A binder for this site on 3,4-dihydroxy-2-butanone 4-phosphate synthase from Clostridium botulinum faces a mixed chemical problem. The surface consists mostly of loops, where hydrophobic side chains lie among charged groups and exposed backbone. Covering nonpolar atoms is generally favorable, but polar groups that lose their water need new partners.

Target sequence: MNESLLTQFGNSLTRVEKALENLKNGKGVLLVDDENRENEGDLIFPAETITVPQMAMLIRECSGIVCLCLTDEKVKKLGLTQMVSNNTCTYETAFTISIEAKEGVTTGVSAADRVTTILTAVKDDCKPEDLCHPGHVFPLRARAGGVLTRPGHTEGTVDLMRLAGYNPAGILCELTNPDGTMARLPQIINFAKKHNLTILSIEDIIKYKEIVT

The starting design is a helical minibinder of 81 residues: SSFFSKLAEDLSPEELERVKRLAEEFARRVEEIKEKNGGRLTLESKEQLMDEMVKLASENVKDYALVDQYIMIFHAMGVRF

The predicted pose of the binder on its target:
Amino acid sequence: MNESLLTQFGNSLTRVEKALENLKNGKGVLLVDDENRENEGDLIFPAETITVPQMAMLIRECSGIVCLCLTDEKVKKLGLTQMVSNNTCTYETAFTISIEAKEGVTTGVSAADRVTTILTAVKDDCKPEDLCHPGHVFPLRARAGGVLTRPGHTEGTVDLMRLAGYNPAGILCELTNPDGTMARLPQIINFAKKHNLTILSIEDIIKYKEIVT
Amino acid sequence: SSFFSKLAEDLSPEELERVKRLAEEFARRVEEIKEKNGGRLTLESKEQLMDEMVKLASENVKDYALVDQYIMIFHAMGVRF
């Protein structure tokens, strides 16, 4: 079902190639999962190029929980502990404690402040003490091996950033309808067309990694 | 989802009851702001509501480490903006 609706954006390989081209230009893409999983679309951006207008778009159009997808290595380097005590299941979303930049923000909630927090966190030389807790940005830990190990939006985001040539950190937030309900594939497609964004699925990334690597 | 089930397991029954009650109160606050803005939330009102939600959670936890869990339970209960 999802493949038939997605073919208007090209075949599986074409969707990935268009997504990588847009990401290389610092633009966002929509990442969807299988209708048998969450049946959700995430608006994602490279973390290192995020702009205030792009963050404002995330705040306006999405669910309010702005996530920063990071590698396990980066999560450990920043001292980010897991949000839940029993986080042993491979397929569960791995939220860490939330973050705020220690310097350069006021309340931390504005688009500009969330951009400052993200840019602080993704610097190679960021130290745990450069961040405060709690905050308004919610890190997610990507499993090693990416989508081939766990076919989730977190891993897909990190894999796409790596494939696009960025540091392996990306921003995601769940796309919603104007009434606050979660956008499903037909609404995600309409949003993509309205904002001139490309769409790809987690399955497209899996296939791409299996073919080109 | 199993993540939201894990969140609930980390809270005592008393804390879970409290956070559910707060989520219901805050959901009403969200609807009040929507009604004032013609059925929609603006960028400014979403920023205001997020700040209010973090303050609400911070003022009601017994352990500051639980603020994030409260926020994510609000989200799971449909408090989204």
């Amino acid at each position: 079902m999802n493949e038939s609706l997605l073919t208007q954006f090209g075949n599986s390989l074409t969707r990935v190639e268009k997504a990588l081209e847009n990401l290389k230009n610092g633009k966002g893409v929509l990442l969807v999962d299988d209708e048998n999983r969450e049946n959700e679309g995430d608006l994602i951006f490279p973390a290192e190029t995020i702009t205030v207008p792009q963050m404002a778009m995330l705040i306006r159009e999405c669910s309010g929980i702005v996530c920063l997808c990071l590698t396990d290595e980066k999560v450990k380097k920043l001292g980010l502990t897991q949000m839940v005590s029993n986080n042993t299941c491979t397929y569960e979303t791995a939220f860490t404690i939330s973050i705020e930049a220690k310097e350069g923000v006021t309340t931390g909630v504005s688009a500009a402040d969330r951009v400052t927090t993200i840019l602080t966190a993704v610097k190679d030389d960021c130290k745990p003490e450069d961040l405060c807790h709690p905050g308004h940005v919610f890190p997610l830990r990507a499993r090693a091996g990416g989508v081939l190990t766990r076919p989730g939006h977190t891993e897909g985001t990190v894999d796409l950033m790596r494939l696009a040539g960025y540091n392996p950190a990306g921003i995601l937030c769940e796309l919603t309808n104007p009434d606050g309900t979660m956008a499903r594939l037909p609404q995600i497609i309409n949003f993509a067309k309205k904002h001139n964004l490309t769409i790809l699925s987690i399955e497209d990334i899996i296939k791409y990694k299996e073919i080109v690597t | 989802s199993s993540f939201f089930s894990k969140l609930a397991e980390d809270l005592s029954p008393e804390e879970l009851e409290r956070v559910k009650r707060l989520a219901e109160e805050f959901a009403r606050r969200v609807e009040e702001i929507k009604e004032k803005n013609g059925g929609r939330l603006t960028l400014e009102s979403k920023e205001q509501l997020m700040d209010e939600m973090v303050k609400l959670a911070s003022e009601n936890v017994k352990d500051y480490a639980l603020v994030d869990q409260y926020i994510m339970i609000f989200h799971a209960m449909g408090v989204r903006f």

All structures and changes in binding described here come from computation, and none has been measured. Each candidate makes one edit to the parent, the best design so far.

## Candidate 1: position 3

The edit puts leucine in place of Phe3, which sits in the binder's first helix against the target's Val84 and Phe95. Predicted affinity is about the same, and the parent stays.

Leu3 makes no lasting contact, while the binder's Lys6 shifts toward the target's Thr90 and Tyr91. The ring seems dispensable, though that shift may compensate for its removal.

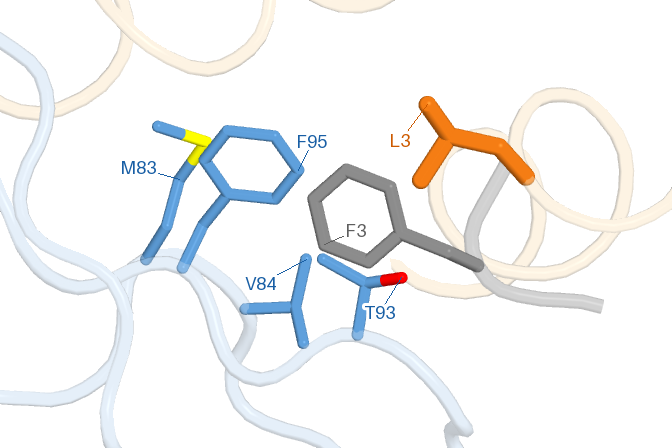
Leucine (orange) in place of Phe3 (gray), with target residues in blue, including Val84 and Phe95. Throughout, dashed lines are the polar contacts of just the one model drawn; the text follows the consensus of the predictions, so the two can differ.

## Candidate 2: position 72

Alanine goes in place of Met72, a fourth-helix residue touching the target's Ile65, Met83, Phe95 and Phe138. The predicted loss is large, so methionine remains.

Ala72 reaches only Met83. A lone methyl group probably leaves this hydrophobic pocket underfilled.

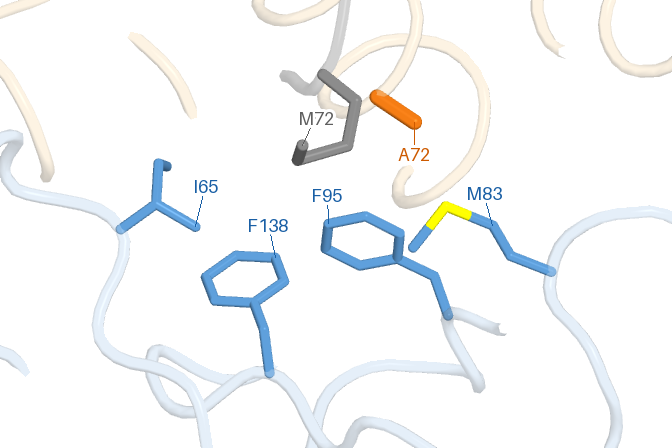
Alanine in place of Met72, with the target's Ile65, Met83, Phe95 and Phe138.

## Candidate 3: position 6

This candidate has phenylalanine in place of Lys6, a first-helix residue that lies against the target's Val84 and forms a salt bridge with its Glu92. The edit is predicted to improve binding and is carried forward.

Phe6 touches the same residues without the charge pairing. Exposed salt bridges often contribute little because water competes for both partners, so a ring covering nonpolar atoms may be worth more.

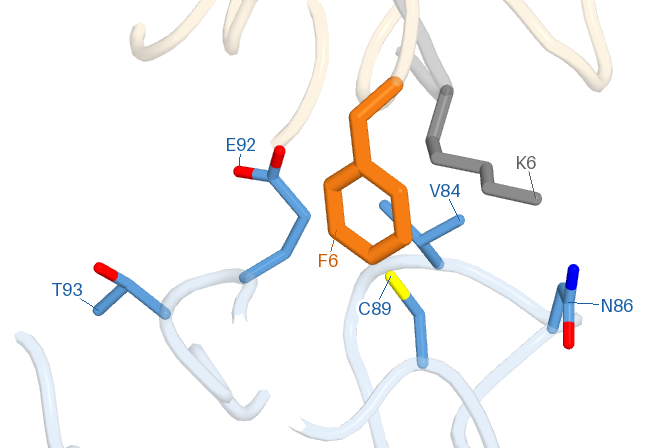
Phenylalanine in place of Lys6, near the target's Val84 and Glu92.

## Candidate 4: position 50

In the third helix, leucine stands in place of Met50, which contacts the target's Gly64, Val109 and His136. Predicted affinity decreases slightly, and the edit is dropped.

Leu50 keeps Val109 and His136 but misses Gly64. Leucine is similarly hydrophobic, so the small cost may reflect its shorter, branched shape.

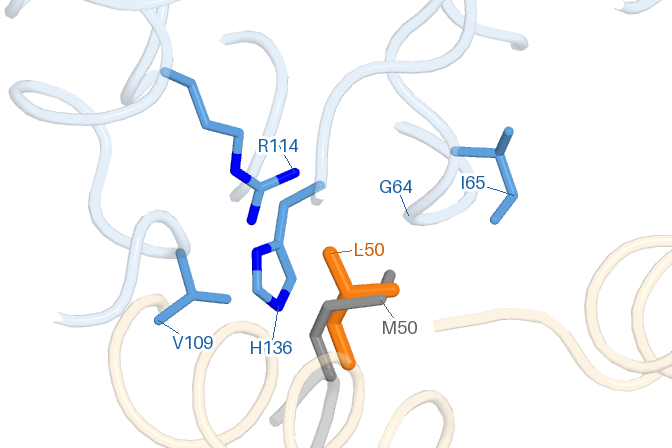
Leucine in place of Met50, beside the target's Gly64, Val109 and His136.

## Candidate 5: position 69

Next comes arginine in place of Gln69, a fourth-helix residue resting on the target's Met83. This candidate is predicted to bind more tightly and becomes the parent.

Arg69 hydrogen-bonds to the backbone of Met83 and touches the neighboring Val84. Its length and hydrogen-bond donors plausibly suit this exposed stretch of target loop.

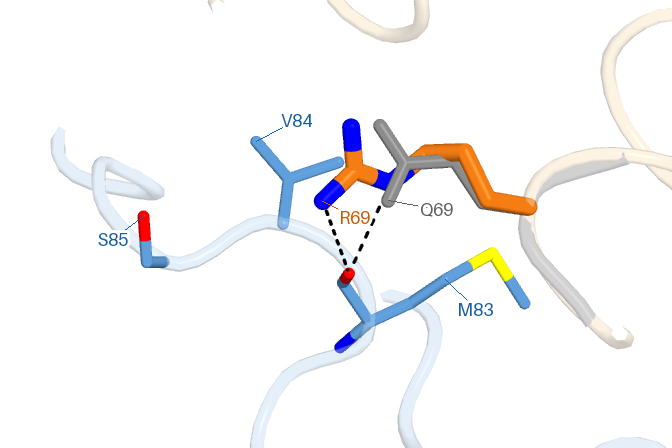
Arginine in place of Gln69, with the target's Met83, Val84 and Ser85.

## Candidate 6: position 50

Threonine in place of Met50 again alters the side chain that meets the target's Gly64, Val109 and His136. It is expected to hurt considerably, and the parent keeps methionine.

Thr50 touches only Val109, and the binder's Glu47 loses contact with the target's Val109 and Ser110. Set beside the mild effect of leucine, this suggests a need for nonpolar bulk and reach.

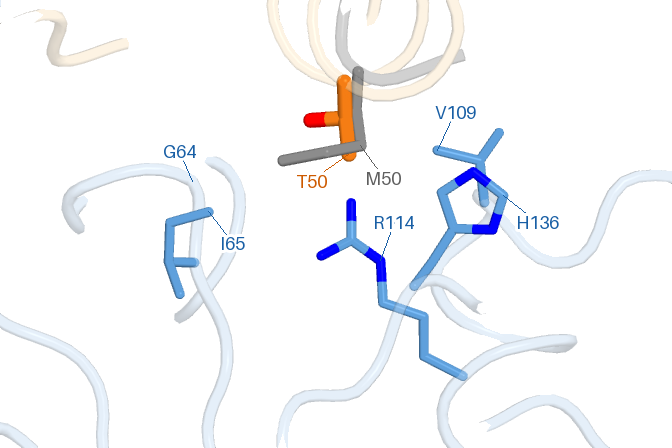
Threonine in place of Met50, near the target's Gly64, Val109 and His136.

## Candidate 7: position 68

The fourth helix receives threonine in place of Asp68, which touches the target's Met83, Ile97 and Ser98 and hydrogen-bonds to that serine's backbone and side chain. Predicted affinity increases, making this the new parent.

Thr68 lies against the target's Met83 and Phe95 and hydrogen-bonds to the backbone of its Thr96. A small neutral residue is probably easier to bury among these hydrophobic groups than a carboxylate. Meanwhile, the binder's Arg69 loses its hydrogen bond and its contact with the target's Val84, showing how one edit can rearrange another's contacts.

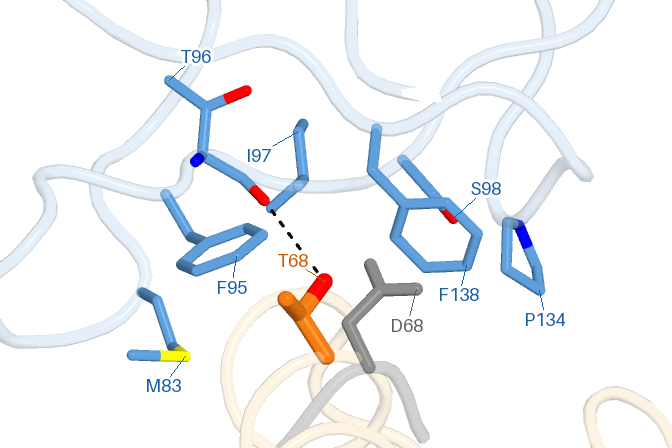
Threonine in place of Asp68, among the target's Met83, Phe95, Thr96 and Ser98.

## Candidate 8: position 64

Here proline goes in place of Tyr64, a fourth-helix residue meeting the target's Ile97, His133 and Pro134. Little change in binding is predicted, so tyrosine stays.

Pro64 retains Ile97 and His133 but not Pro134. Proline usually disrupts helices, but this position is early in the helix, where it may be easier to accommodate.

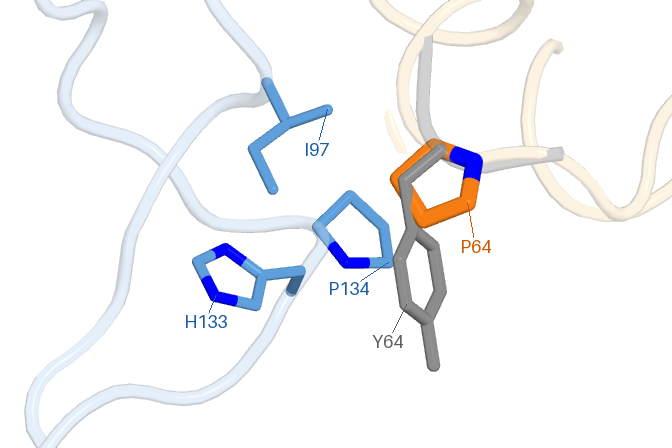
Proline in place of Tyr64, with the target's Ile97, His133 and Pro134.

## Candidate 9: position 68

The edit is tryptophan in place of Thr68, whose target partners are Met83, Phe95 and the backbone of Thr96. It is predicted to impair binding severely and is not kept.

Trp68 preserves the backbone hydrogen bond and spreads across the target's Ile65, Cys67, Phe95, Thr96, Ile97 and Phe138. However, the binder's Phe3 and Phe6 both leave the target's Glu92, and Phe3 also leaves Phe95. The bulky ring may be accommodated only by disturbing the surrounding fit: more contacts need not make a better interface.

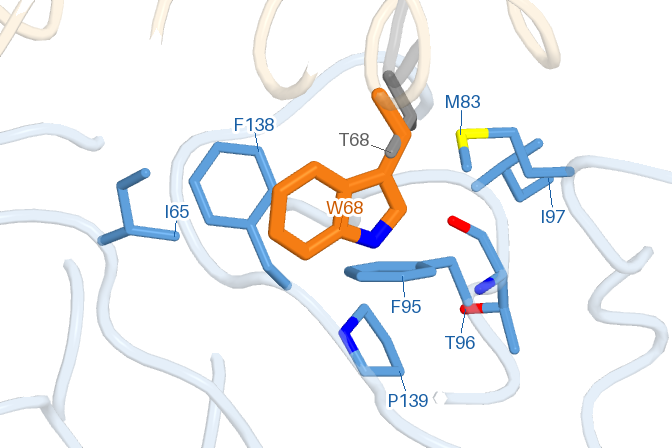
Tryptophan in place of Thr68, among the target's Ile65, Phe95, Thr96 and Phe138.

## Candidate 10: position 6

Glutamate appears in place of Phe6, which covers the target's Val84 and Glu92. The candidate is predicted to bind more weakly, leaving the parent as it is.

Glu6 touches the target's Cys89, Tyr91 and Thr93 and hydrogen-bonds to the backbone of Glu92 and Thr93. Those bonds may not repay the lost nonpolar cover and the approach of like charges. Both charged residues seen here fare worse than phenylalanine.

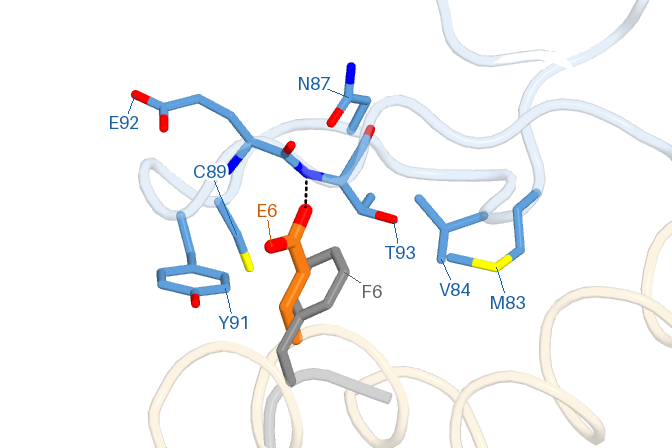
Glutamate in place of Phe6, near the target's Val84, Tyr91, Glu92 and Thr93.

## Candidate 11: position 51

The third helix takes valine in place of Asp51, which leans on the target's Val109. This is expected neither to help nor to hurt, and aspartate remains.

Val51 touches the same residue. With charged and hydrophobic side chains performing alike, this contact seems undemanding.

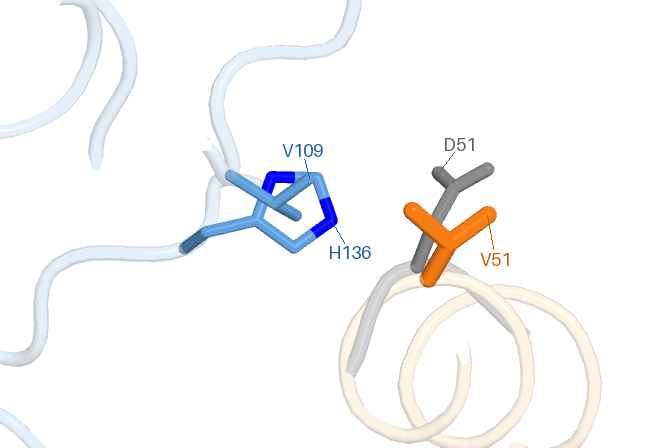
Valine in place of Asp51, beside the target's Val109 and His136.

## Candidate 12: position 72

Isoleucine in place of Met72 changes the residue lodged among the target's Ile65, Met83, Phe95 and Phe138. Predicted affinity holds roughly steady, and the parent is retained.

Ile72 touches only Met83 and Phe95. Given the result with alanine, a medium-sized hydrophobic side chain that reaches Phe95 may be enough.

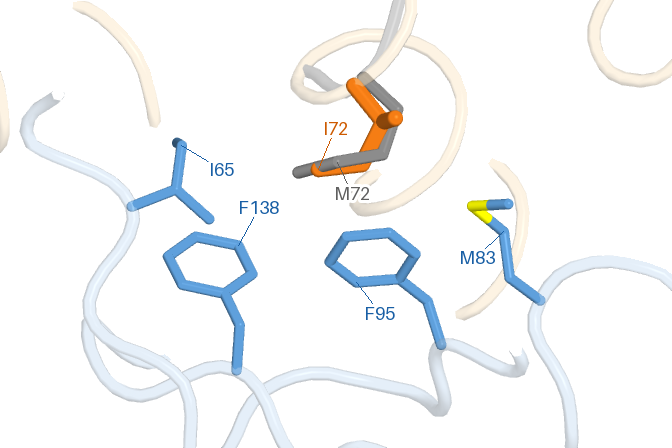
Isoleucine in place of Met72, with the target's Ile65, Met83, Phe95 and Phe138.

## Candidate 13: position 3

This candidate carries arginine in place of Phe3, which now contacts the target's Glu92 and Phe95. A large predicted loss follows, and phenylalanine stays.

The binder can no longer be placed reliably on the target, so contacts cannot explain the result. Since leucine is tolerated in an earlier parent, the trouble may be the added charge more than the missing ring.

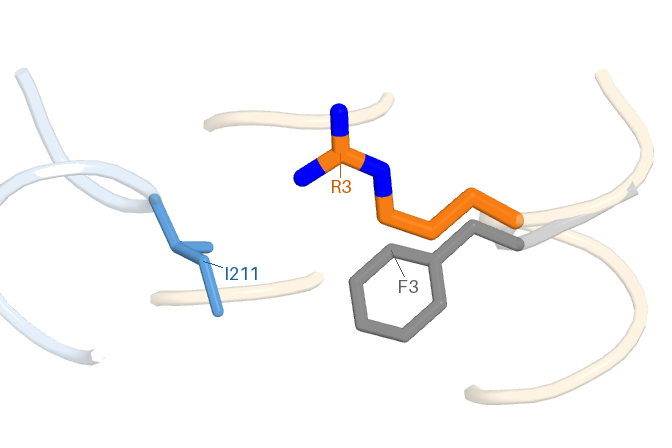
Arginine in place of Phe3, with the parent laid onto the new pose and the target's Ile211 shown.

## Candidate 14: position 54

Phenylalanine goes in place of Val54, a third-helix residue against the target's Pro134 and His136. The edit is expected to hurt slightly and is set aside.

Phe54 keeps His136 and exchanges Pro134 for the target's Gly135 and Phe138, while the binder's Phe3, Leu7 and Glu47 lose contacts. The larger ring may nudge the binder out of position.

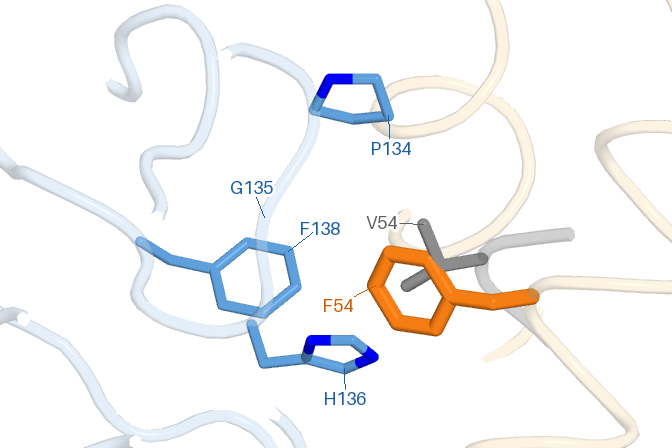
Phenylalanine in place of Val54, near the target's Pro134, Gly135, His136 and Phe138.

## Candidate 15: position 80

The binder's terminal loop receives glycine in place of Arg80, which touches the target's Met182. Predicted binding is essentially unchanged, and the parent keeps arginine.

Gly80 has no persistent target partner, suggesting that the Met182 contact contributes little.

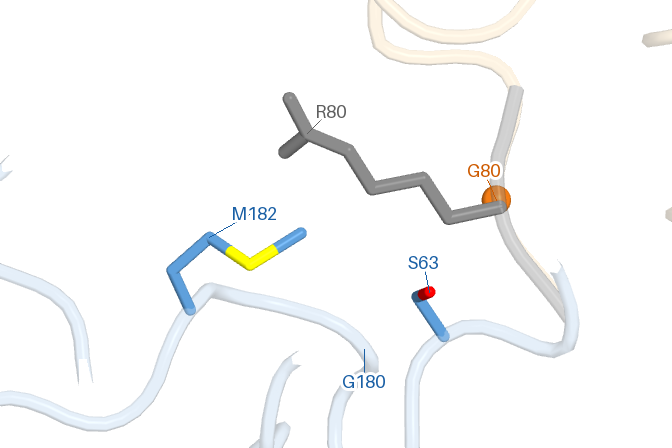
Glycine in place of Arg80, with the target's Ser63, Gly180 and Met182.

## Candidate 16: position 72

Tryptophan stands in place of Met72, the occupant of the pocket formed by the target's Ile65, Met83, Phe95 and Phe138. Predicted affinity decreases sharply, and the edit is discarded.

The modelled complex is too uncertain for its contacts to be interpreted. Overfilling is a plausible cause, since methionine and isoleucine both suit a space that alanine seems too small for.

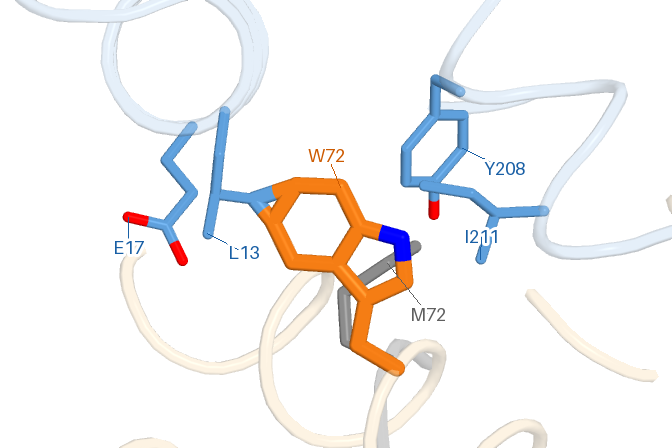
Tryptophan in place of Met72, with the parent laid onto the new pose and the target's Leu13, Glu17, Tyr208 and Ile211 shown.

## The resulting design

The best design overall is candidate 7, which combines phenylalanine in place of Lys6, threonine in place of Asp68 and arginine in place of Gln69. It is predicted to bind much more tightly than the starting design, and its interface is modelled with confidence.

Final sequence: SSFFSFLAEDLSPEELERVKRLAEEFARRVEEIKEKNGGRLTLESKEQLMDEMVKLASENVKDYALVTRYIMIFHAMGVRF

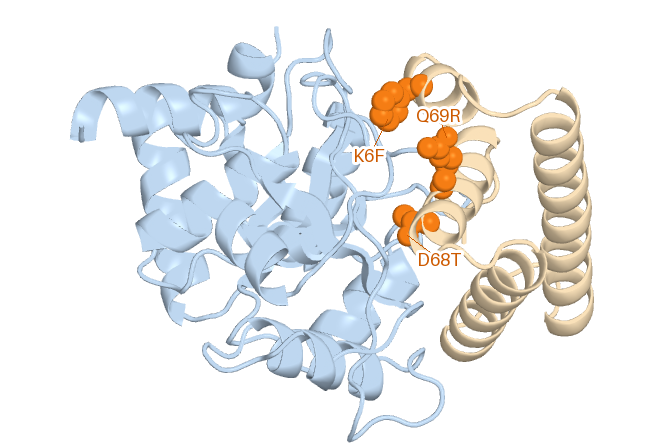
The final complex, with the target pale blue, the binder pale orange, and the binder's edited Phe6, Thr68 and Arg69 as orange spheres.

## What this target wants

The predictions favor well-sized hydrophobic side chains at binder positions 72 and 50, which appear to carry the interface. Position 72 takes methionine or isoleucine against the target's Met83 and Phe95. Position 50 does best with methionine spanning the target's Gly64, Val109 and His136, with leucine slightly behind.

Around these, the predictions favor small, neutral threonine at binder position 68, bonded to the target's backbone, and phenylalanine at 6. Arginine at 69 gives a predicted gain when introduced, although its hydrogen bond does not persist. Binder positions 51, 64 and 80 each tolerate the one substitution tried, and position 3 accepts leucine.

The edits to avoid, by these predictions, are much smaller side chains at 50 or 72, tryptophan at 68 or 72, arginine at 3, charged residues at 6 and, more mildly, phenylalanine at 54.